Designing a minibinder against a tea plant FBD domain-containing protein

Our target is an FBD domain-containing protein from Camellia sinensis, or possibly one domain of it. The site combines an exposed strand, a largely hydrophobic helical surface beside it, and the surrounding loops.

The target sequence is: MPYESCFEDEIIPKLMSKWKALEILVLGSSLEMEEILAETAIHCKNLVAFAVISGYIEERHASAIVNLLPNIKRLSLRHAHMARENLVMILKGCKELEYLDVSFCEGFDEGDGEILKLASHISSFKDKGSSLDNYYCEDDCSSFRYDGFFDGYWSE

The 63-residue starting binder is: MSEKIYIALFLDKDSKELYLYLQIGDNEFYFKDLKSFVKVMVEYFGLDDAEEVEKFFELLIIR

Co-folded model of the target and the binder:
Amino acid sequence: MPYESCFEDEIIPKLMSKWKALEILVLGSSLEMEEILAETAIHCKNLVAFAVISGYIEERHASAIVNLLPNIKRLSLRHAHMARENLVMILKGCKELEYLDVSFCEGFDEGDGEILKLASHISSFKDKGSSLDNYYCEDDCSSFRYDGFFDGYWSE
Amino acid sequence: MSEKIYIALFLDKDSKELYLYLQIGDNEFYFKDLKSFVKVMVEYFGLDDAEEVEKFFELLIIR
Repeated sequence: MPYESCFEDEIIPKLMSKWKALEILVLGSSLEMEEILAETAIHCKNLVAFAVISGYIEERHASAIVNLLPNIKRLSLRHAHMARENLVMILKGCKELEYLDVSFCEGFDEGDGEILKLASHISSFKDKGSSLDNYYCEDDCSSFRYDGFFDGYWSE
Repeated sequence: MSEKIYIALFLDKDSKELYLYLQIGDNEFYFKDLKSFVKVMVEYFGLDDAEEVEKFFELLIIR
């Protein structure tokens, strides 16, 4: 059972129930992620792509992604603070990923051998700029718009 | 049945610019402010209380 949130608890079900045709959702934080994903699993059965940009991805958030979005096709956690073990959990639990972007994260290194092995079946895997302790980069947080996360829907 | 929906809302923490994007079927919408975004969401989806929705999105977007 989720915690009582500091927001009106019914607002999330109200919104998500109106978004039954939702295919792509991009958020800027992990705030209320667990409840948002729980309602997504109930109401938004067509979701194929999920992103949290610049988020703090703790164990509970990684667990929610795996438990509530096990069949997600595209996931982006660019610029996240995310411990290595949480990325490993996601890679082991979301086995249908075709696109995973964990670029410019703090918590694991670009080119990690075990992570690359776990991600070897993902046709578009991006870990550029990620490091254990050097989080900041020169890349734009919105650059994912042009790299395939929205494949076929941003182009003219 | 339903037209596809894409929603993105996040704050770029470096530039402090707010990205608000909505696509409904073939129609794309970019918003420069939260009130405009909420107005379209309320009107299209038939939501009851624009102020409640705005408050929630504002708090969800960490400033």

The binder's first strand pairs with the target's backbone from Ala21 to Gly28, while its helices cover the target's Ile11, Leu15 and Trp19. Every structure and every change in binding here is computed, and none is measured. Substitutions are always in the binder, and each variant is compared with the best so far, which we call the working design.

We begin with Leu60Ile, and predicted binding falls sharply. Leu60, in the binder's second helix, touches the target's Leu31 and Ile36 and makes a backbone hydrogen bond to its Ser29. The variant cannot be placed reliably. Isoleucine is just as hydrophobic, so shape may matter in this setting.

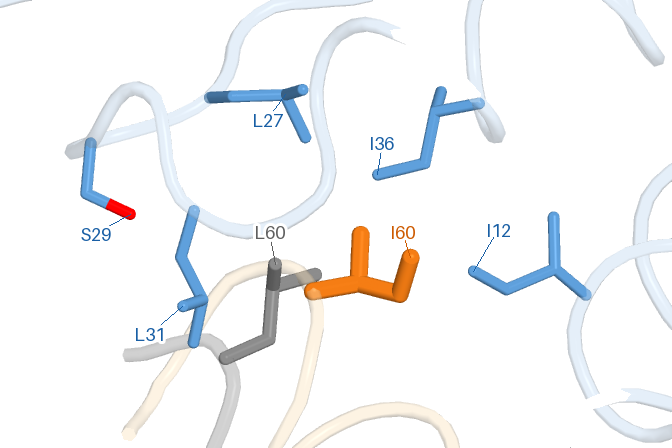
Leu60Ile, laid onto the earlier pose near target Ser29, Leu31 and Ile36, with the old side chain gray, the new one orange and target residues blue. The close-ups each come from a single predicted structure, whose polar contacts are dashed; a bond that most other predictions lack is treated as absent in the text.

With Tyr6Arg, modelled binding rises. On the first strand, tyrosine lay against the target's Glu23, Ile24, Phe150 and Tyr153, hydrogen-bonding to the last. Arginine gives up Tyr153 but keeps Ile24, forms a salt bridge with Glu23 and hydrogen-bonds to the backbone of Phe150. The binder's Tyr21 also gains contact with Phe150. A long, positive side chain seems to suit this partly acidic spot, and we carry Arg6 forward.

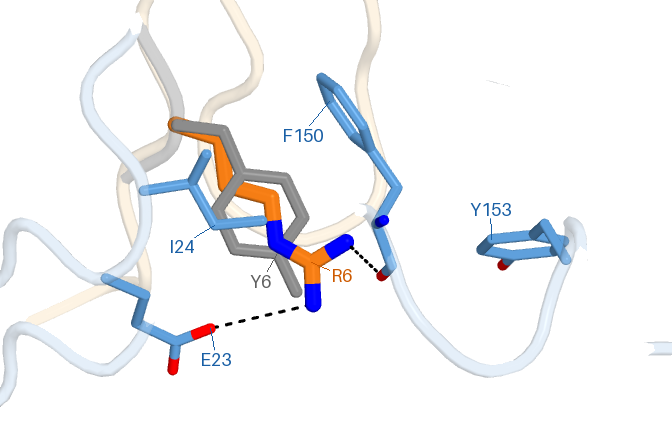
Tyr6Arg with target Glu23, Ile24, Phe150 and Tyr153.

What happens with Asp14Lys, Tyr21Ile and Glu52Ala together? Predicted binding goes far down. The binder's Asp14 sat near the like-charged target Asp140, its Tyr21 touched target Phe150, and its Glu52 touched target Ile11. With no dependable structure, we cannot assign blame.

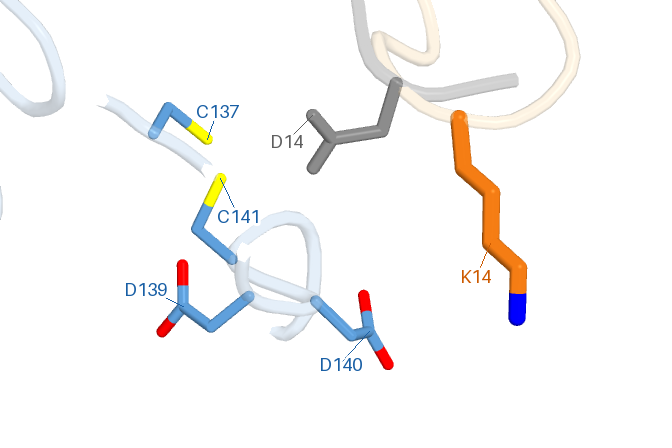
Asp14Lys, laid onto the earlier pose near target Asp139 and Asp140.

Grafting Asp14Lys, Tyr21Ile and Leu60Val onto the working design greatly loosens its predicted grip. Again no clear arrangement emerges. Both this variant and the previous one remove the ring that meets target Phe150, which is suggestive, but neither isolates that change.

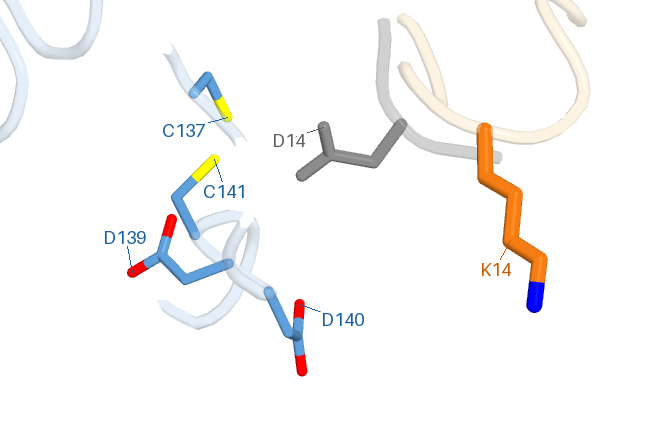
Asp14Lys, laid onto the earlier pose near target Cys137, Asp140 and Cys141.

Glu3Met, Ile7Tyr and Asp14Arg send computed binding steeply down, leaving the binder's position uncertain. Glu3 only grazed target Ala21, whereas Ile7 nestled against the target's Trp19, Leu22 and Leu25. Crowding there is one possible cause.

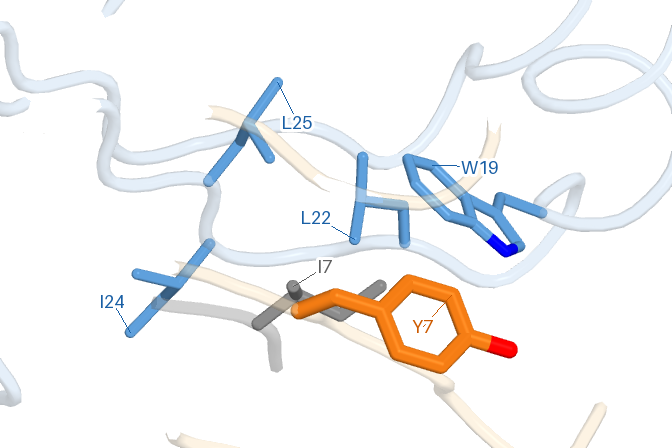
Ile7Tyr, laid onto the earlier pose near target Trp19, Leu22 and Leu25.

We try Ile61Ser, and modelled binding drops a long way. Ile61, in the second helix, only brushed target Gly28, and the variant has no trustworthy placement. So slight a contact does not explain the loss.

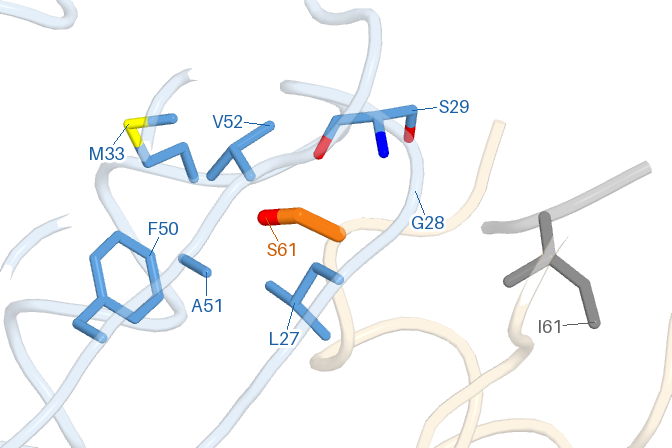
Ile61Ser, laid onto the earlier pose near target Leu27, Gly28 and Ser29.

With Lys4Ile, Leu47Met and Arg63Phe, the prediction is much weaker binding. These are all loop positions: Lys4 touched target Glu23, Leu47 touched target Leu15 and Lys18, and Arg63 had no lasting partner. The complex is too uncertain to separate their effects.

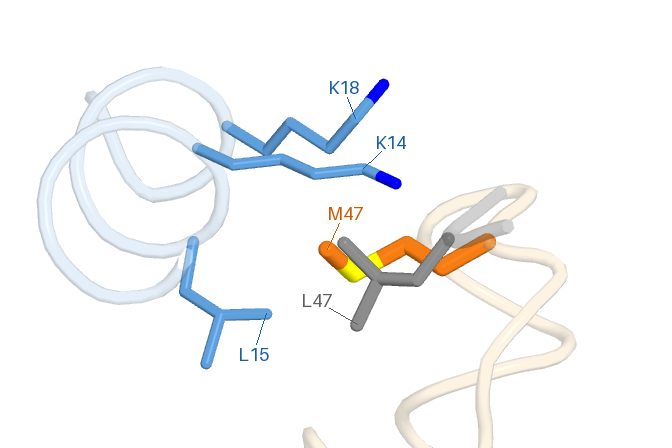
Leu47Met with target Lys14, Leu15 and Lys18.

Adding Leu60Val alone greatly weakens the predicted grip. Leucine's backbone was bonded to target Ser29, and with valine the binder finds no convincing fit. As with isoleucine, a side chain branched close to the backbone may sit poorly among the present neighbours.

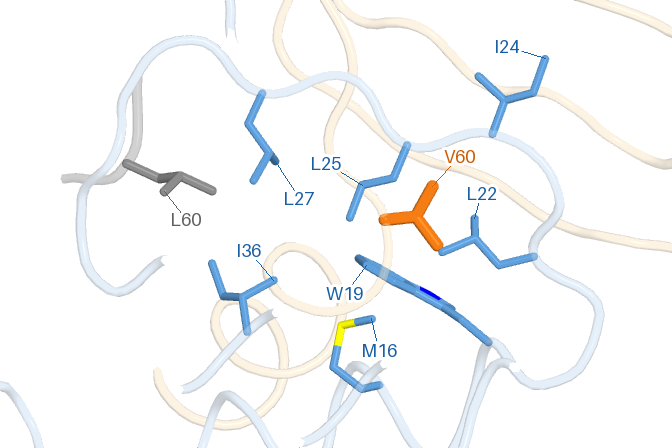
Leu60Val, laid onto the earlier pose near target Leu25, Leu27 and Ile36.

Leu18Pro, Glu52Ala and Leu60Val bring predicted binding far down, though here we have a structure to read. Binder position 18 stays off the target, and Ala52 still touches target Ile11. Val60 trades the Ser29 bond for one to target Gly28 and meets the target's Phe7, Leu31, Glu32 and Ile36. However, the binder's Leu9 loses its backbone bonds to target Val26 and Gly28. Proline in the neighbouring second strand could disturb the sheet, and the lost pairing plausibly outweighs the new contacts.

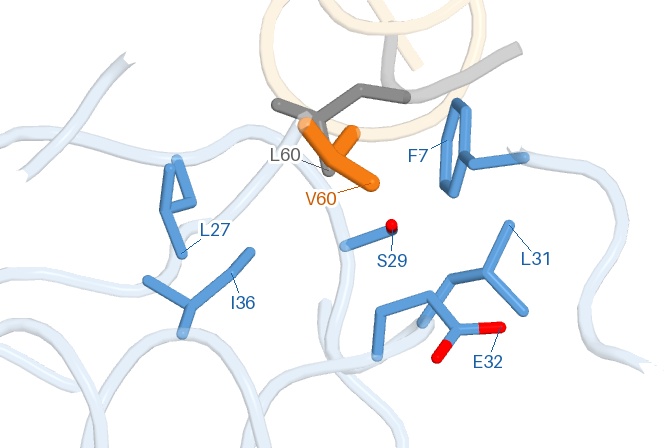
Leu60Val with target Phe7, Leu31, Glu32 and Ile36.

When we try Ile5Ser, Val53Ile and Arg63Trp, computed binding drops steeply, and no reliable complex forms. Val53 and Arg63 had little or no contact, but Ile5 paired with the target's strand edge and lay against its Ala21 and Leu22. A small polar serine may serve that spot poorly, although it is not tested alone.

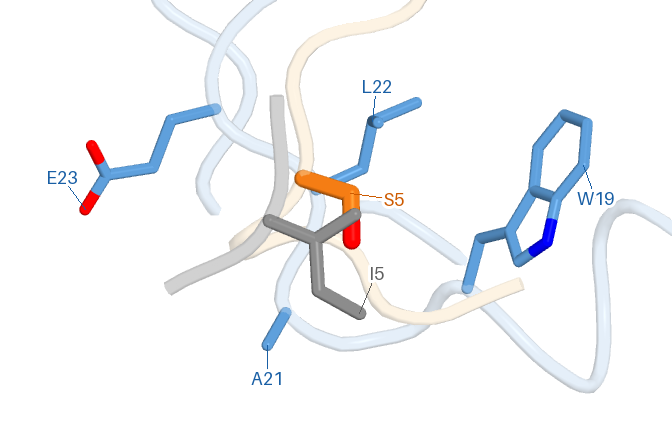
Ile5Ser, laid onto the earlier pose near target Ala21, Leu22 and Glu23.

And Ile7Tyr by itself? Predicted binding goes far down, with the binder's placement unresolved. Isoleucine fitted among the target's Trp19, Leu22 and Leu25 while its backbone bonded to Ile24 and Val26. A larger ring with a hydroxyl probably cannot share that space without disturbing the pairing. This substitution could account for the earlier loss in the variant that contained it.

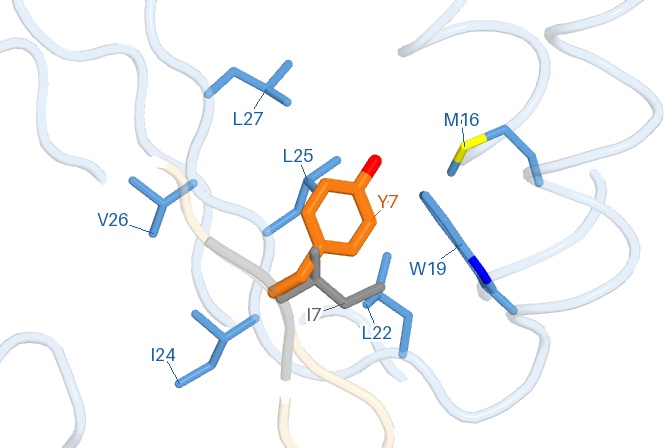
Ile7Tyr, laid onto the earlier pose near target Trp19, Leu22, Leu25 and Val26.

Grafting on Asp14Lys, Leu47Tyr and Leu59Arg improves the predicted grip. Lys14 removes the like-charge encounter with target Asp140 and lightly touches Glu138 and Asp139. Tyr47 keeps leucine's contacts with target Leu15 and Lys18, adding hydrogen bonds to the Leu15 backbone and to Trp19. Position 59, which only skimmed target Leu31, now makes a salt bridge with target Glu32. The binder's Phe57 loses touch with Leu15. Each substitution makes chemical sense, but they share the credit, and we keep all three.

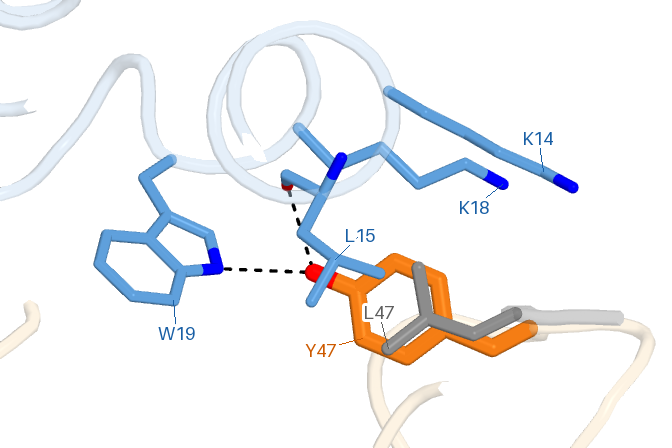
Leu47Tyr with target Leu15, Lys18 and Trp19.

Gly46Asp leaves predicted binding about flat. This loop position goes from slight contact with target Lys18 to a backbone hydrogen bond, and the binder's Lys14 gains a bond to the backbone of target Glu138. Such polar contacts may do little more than replace water. We retain glycine.

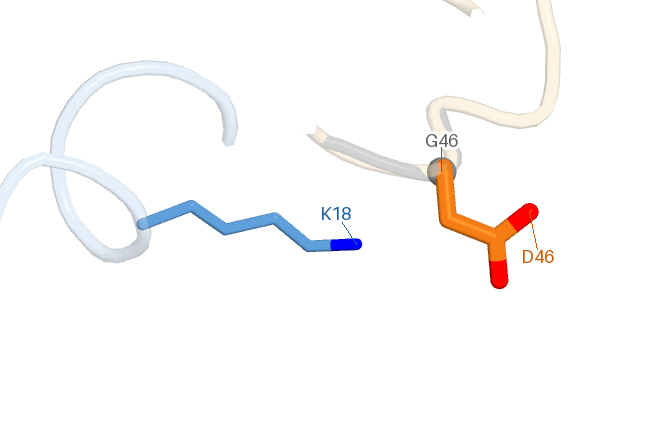
Gly46Asp with target Lys18.

We try Ala8Gly, Leu9Ile and Arg59Phe, and modelled binding drops heavily. Gly8 loses most of alanine's contact with target Val26, while Ile9 preserves the backbone pairing. Phe59 rests against target Leu31 and Glu32 but cannot form the salt bridge, and the binder's Glu28 loses another with target Arg145. Thinner packing and lost charge pairs may both contribute.

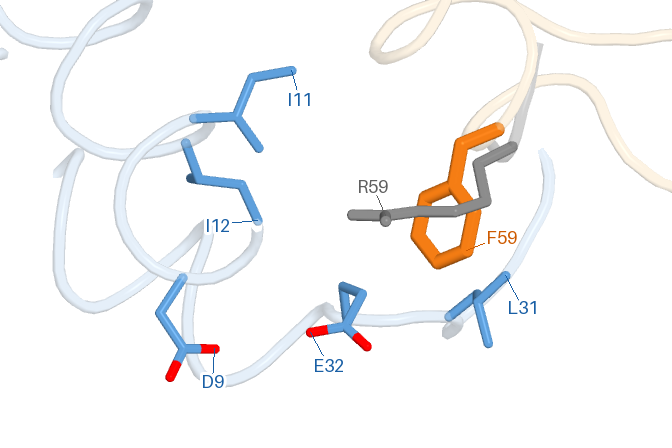
Arg59Phe with target Leu31 and Glu32.

With Phe10Asp, Tyr21Trp and Glu52Val, predicted binding goes far down. Phe10 covered a broad target patch including Val26, Ile53 and Phe144, and aspartate exchanges all of it for a salt bridge with target Arg145. Trp21 keeps target Phe150 and adds Trp154. Val52 keeps target Ile11 but loses a salt bridge to the target's Lys14, and the binder's Arg6 loses its Phe150 bond. Uncovering the hydrophobic patch is a likely cost, though not an isolated one.

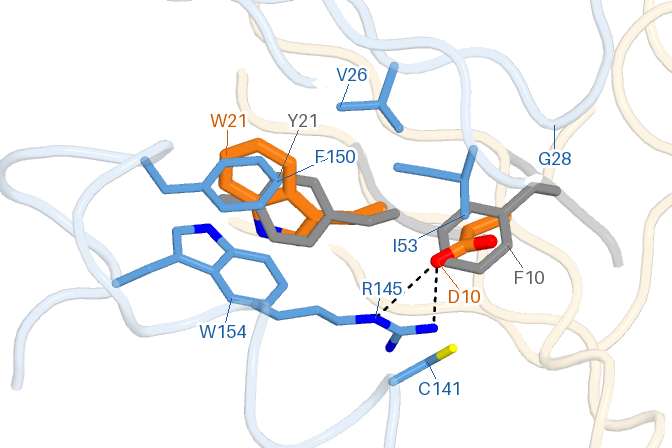
Phe10Asp and Tyr21Trp with target Val26, Ile53, Arg145, Phe150 and Trp154.

Introducing Arg6Asp, Met41Glu and Phe45Ala greatly loosens the predicted grip, and no settled structure results. Asp6 would bring a negative charge to target Glu23. The other substitutions, in the first helix, remove hydrophobic cover from target Trp19. Any of these could hurt.

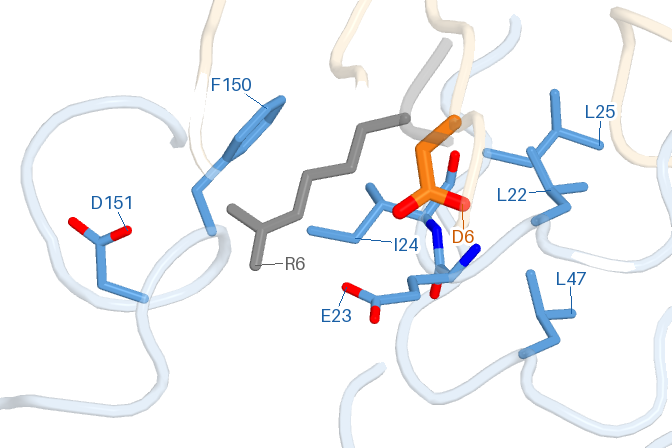
Arg6Asp, laid onto the earlier pose near target Glu23, Ile24 and Phe150.

Lys4Pro, Leu60Val and Ile62Gly move predicted binding up. Pro4 touches target Glu23, as lysine did. Leu60 had been touching target Ile36, whereas Val60 meets target Leu27 and makes backbone bonds to Gly28 and Ser29. Position 62, previously free of steady contact, now skims those same two residues. The binder's Val53 and Phe56 gain target Leu15 and Ile36 respectively, though its Glu52 loses its salt bridge.

Valine alone fared badly in an earlier design, so context matters. Perhaps the flexible Gly62 lets the end of the chain settle against the target, but other positions have changed too. All three substitutions go forward.

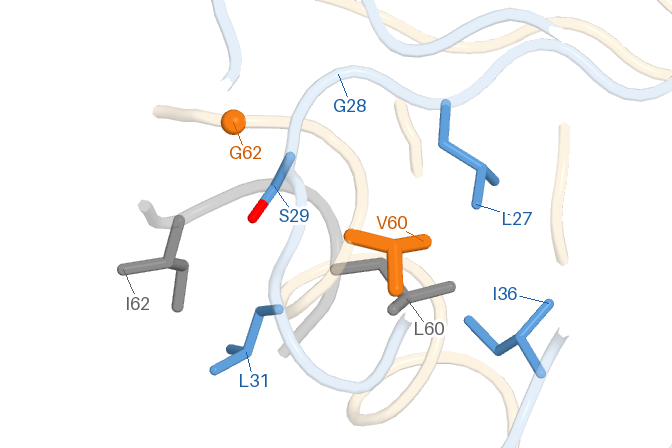
Leu60Val and Ile62Gly with target Leu27, Gly28 and Ser29.

We try Glu52Ile, Val53Tyr and Val60Thr, and computed binding drops sharply, with no credible placement. The original residues touched target Ile11, Leu15 and Leu27 respectively. Tyrosine may crowd the helix contact, and threonine would bring a hydroxyl to a hydrophobic partner, but we cannot separate the effects.

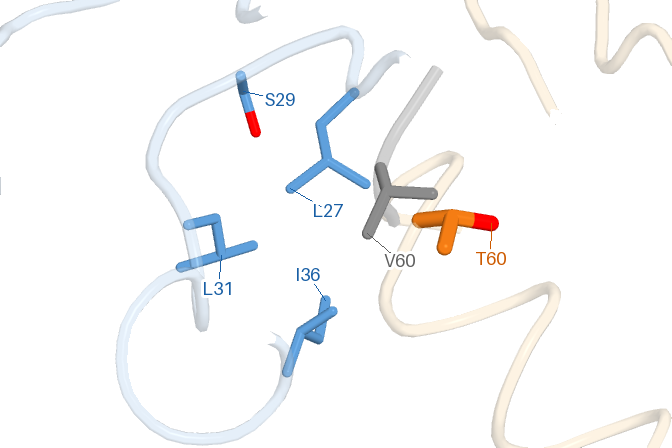
Val60Thr with target Leu27, Ser29, Leu31 and Ile36.

What about Ile5Leu, Arg6Phe and Phe45Ile? Predicted binding goes far down, and the complex is poorly defined. Phe6 cannot supply arginine's salt bridge to target Glu23. Leu5 reshapes the contact with target Ala21 and Leu22, and Ile45 takes a ring away from target Lys18 and Trp19. Staying hydrophobic at 5 and 45 is apparently not enough to carry this combination.

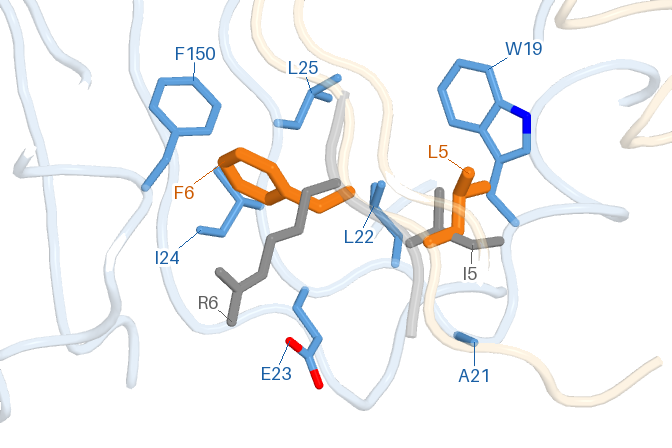
Arg6Phe and Ile5Leu, laid onto the earlier pose near target Ala21, Leu22, Glu23 and Phe150.

The best design overall carries Lys4Pro, Tyr6Arg, Asp14Lys, Leu47Tyr, Leu59Arg, Leu60Val and Ile62Gly. It is predicted to bind far better than the start, with a confidently modelled interface.

Its sequence is: MSEPIRIALFLDKKSKELYLYLQIGDNEFYFKDLKSFVKVMVEYFGYDDAEEVEKFFERVIGR

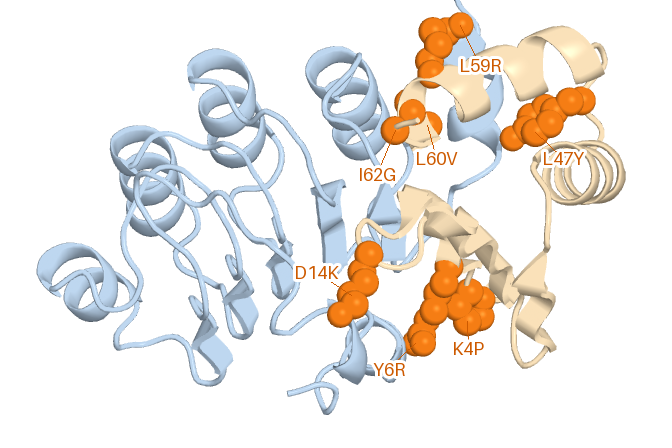
The final complex, with the target pale blue, the binder pale orange and side chains that differ from the start as orange spheres.

So what does this target want? The predictions favor a binder strand whose positions 5, 7 and 9 pair with the target's backbone from Ala21 to Gly28. The clearest side-chain preferences are isoleucine at 7, against target Trp19, Leu22 and Leu25, and arginine at 6, facing target Glu23.

On evidence from combined changes, they also favor hydrophobic cover: Phe10 over target Val26 and Ile53, an aromatic ring at 21 beside target Phe150, and Met41, Phe45, Phe56 and Phe57 around target Leu15 and Trp19. At the rim, the preferred combination is a hydrogen-bonding Tyr47, Arg59 opposite target Glu32, and Lys14 near the target's acidic loop. Val60 suits target Leu27 in the design that also has Pro4 and Gly62.

The predictions argue against tyrosine at 7, serine at 61, swapping Leu60 for a branched neighbour such as valine or isoleucine on its own, and combinations that give up strand pairing or hydrophobic cover for a new contact elsewhere.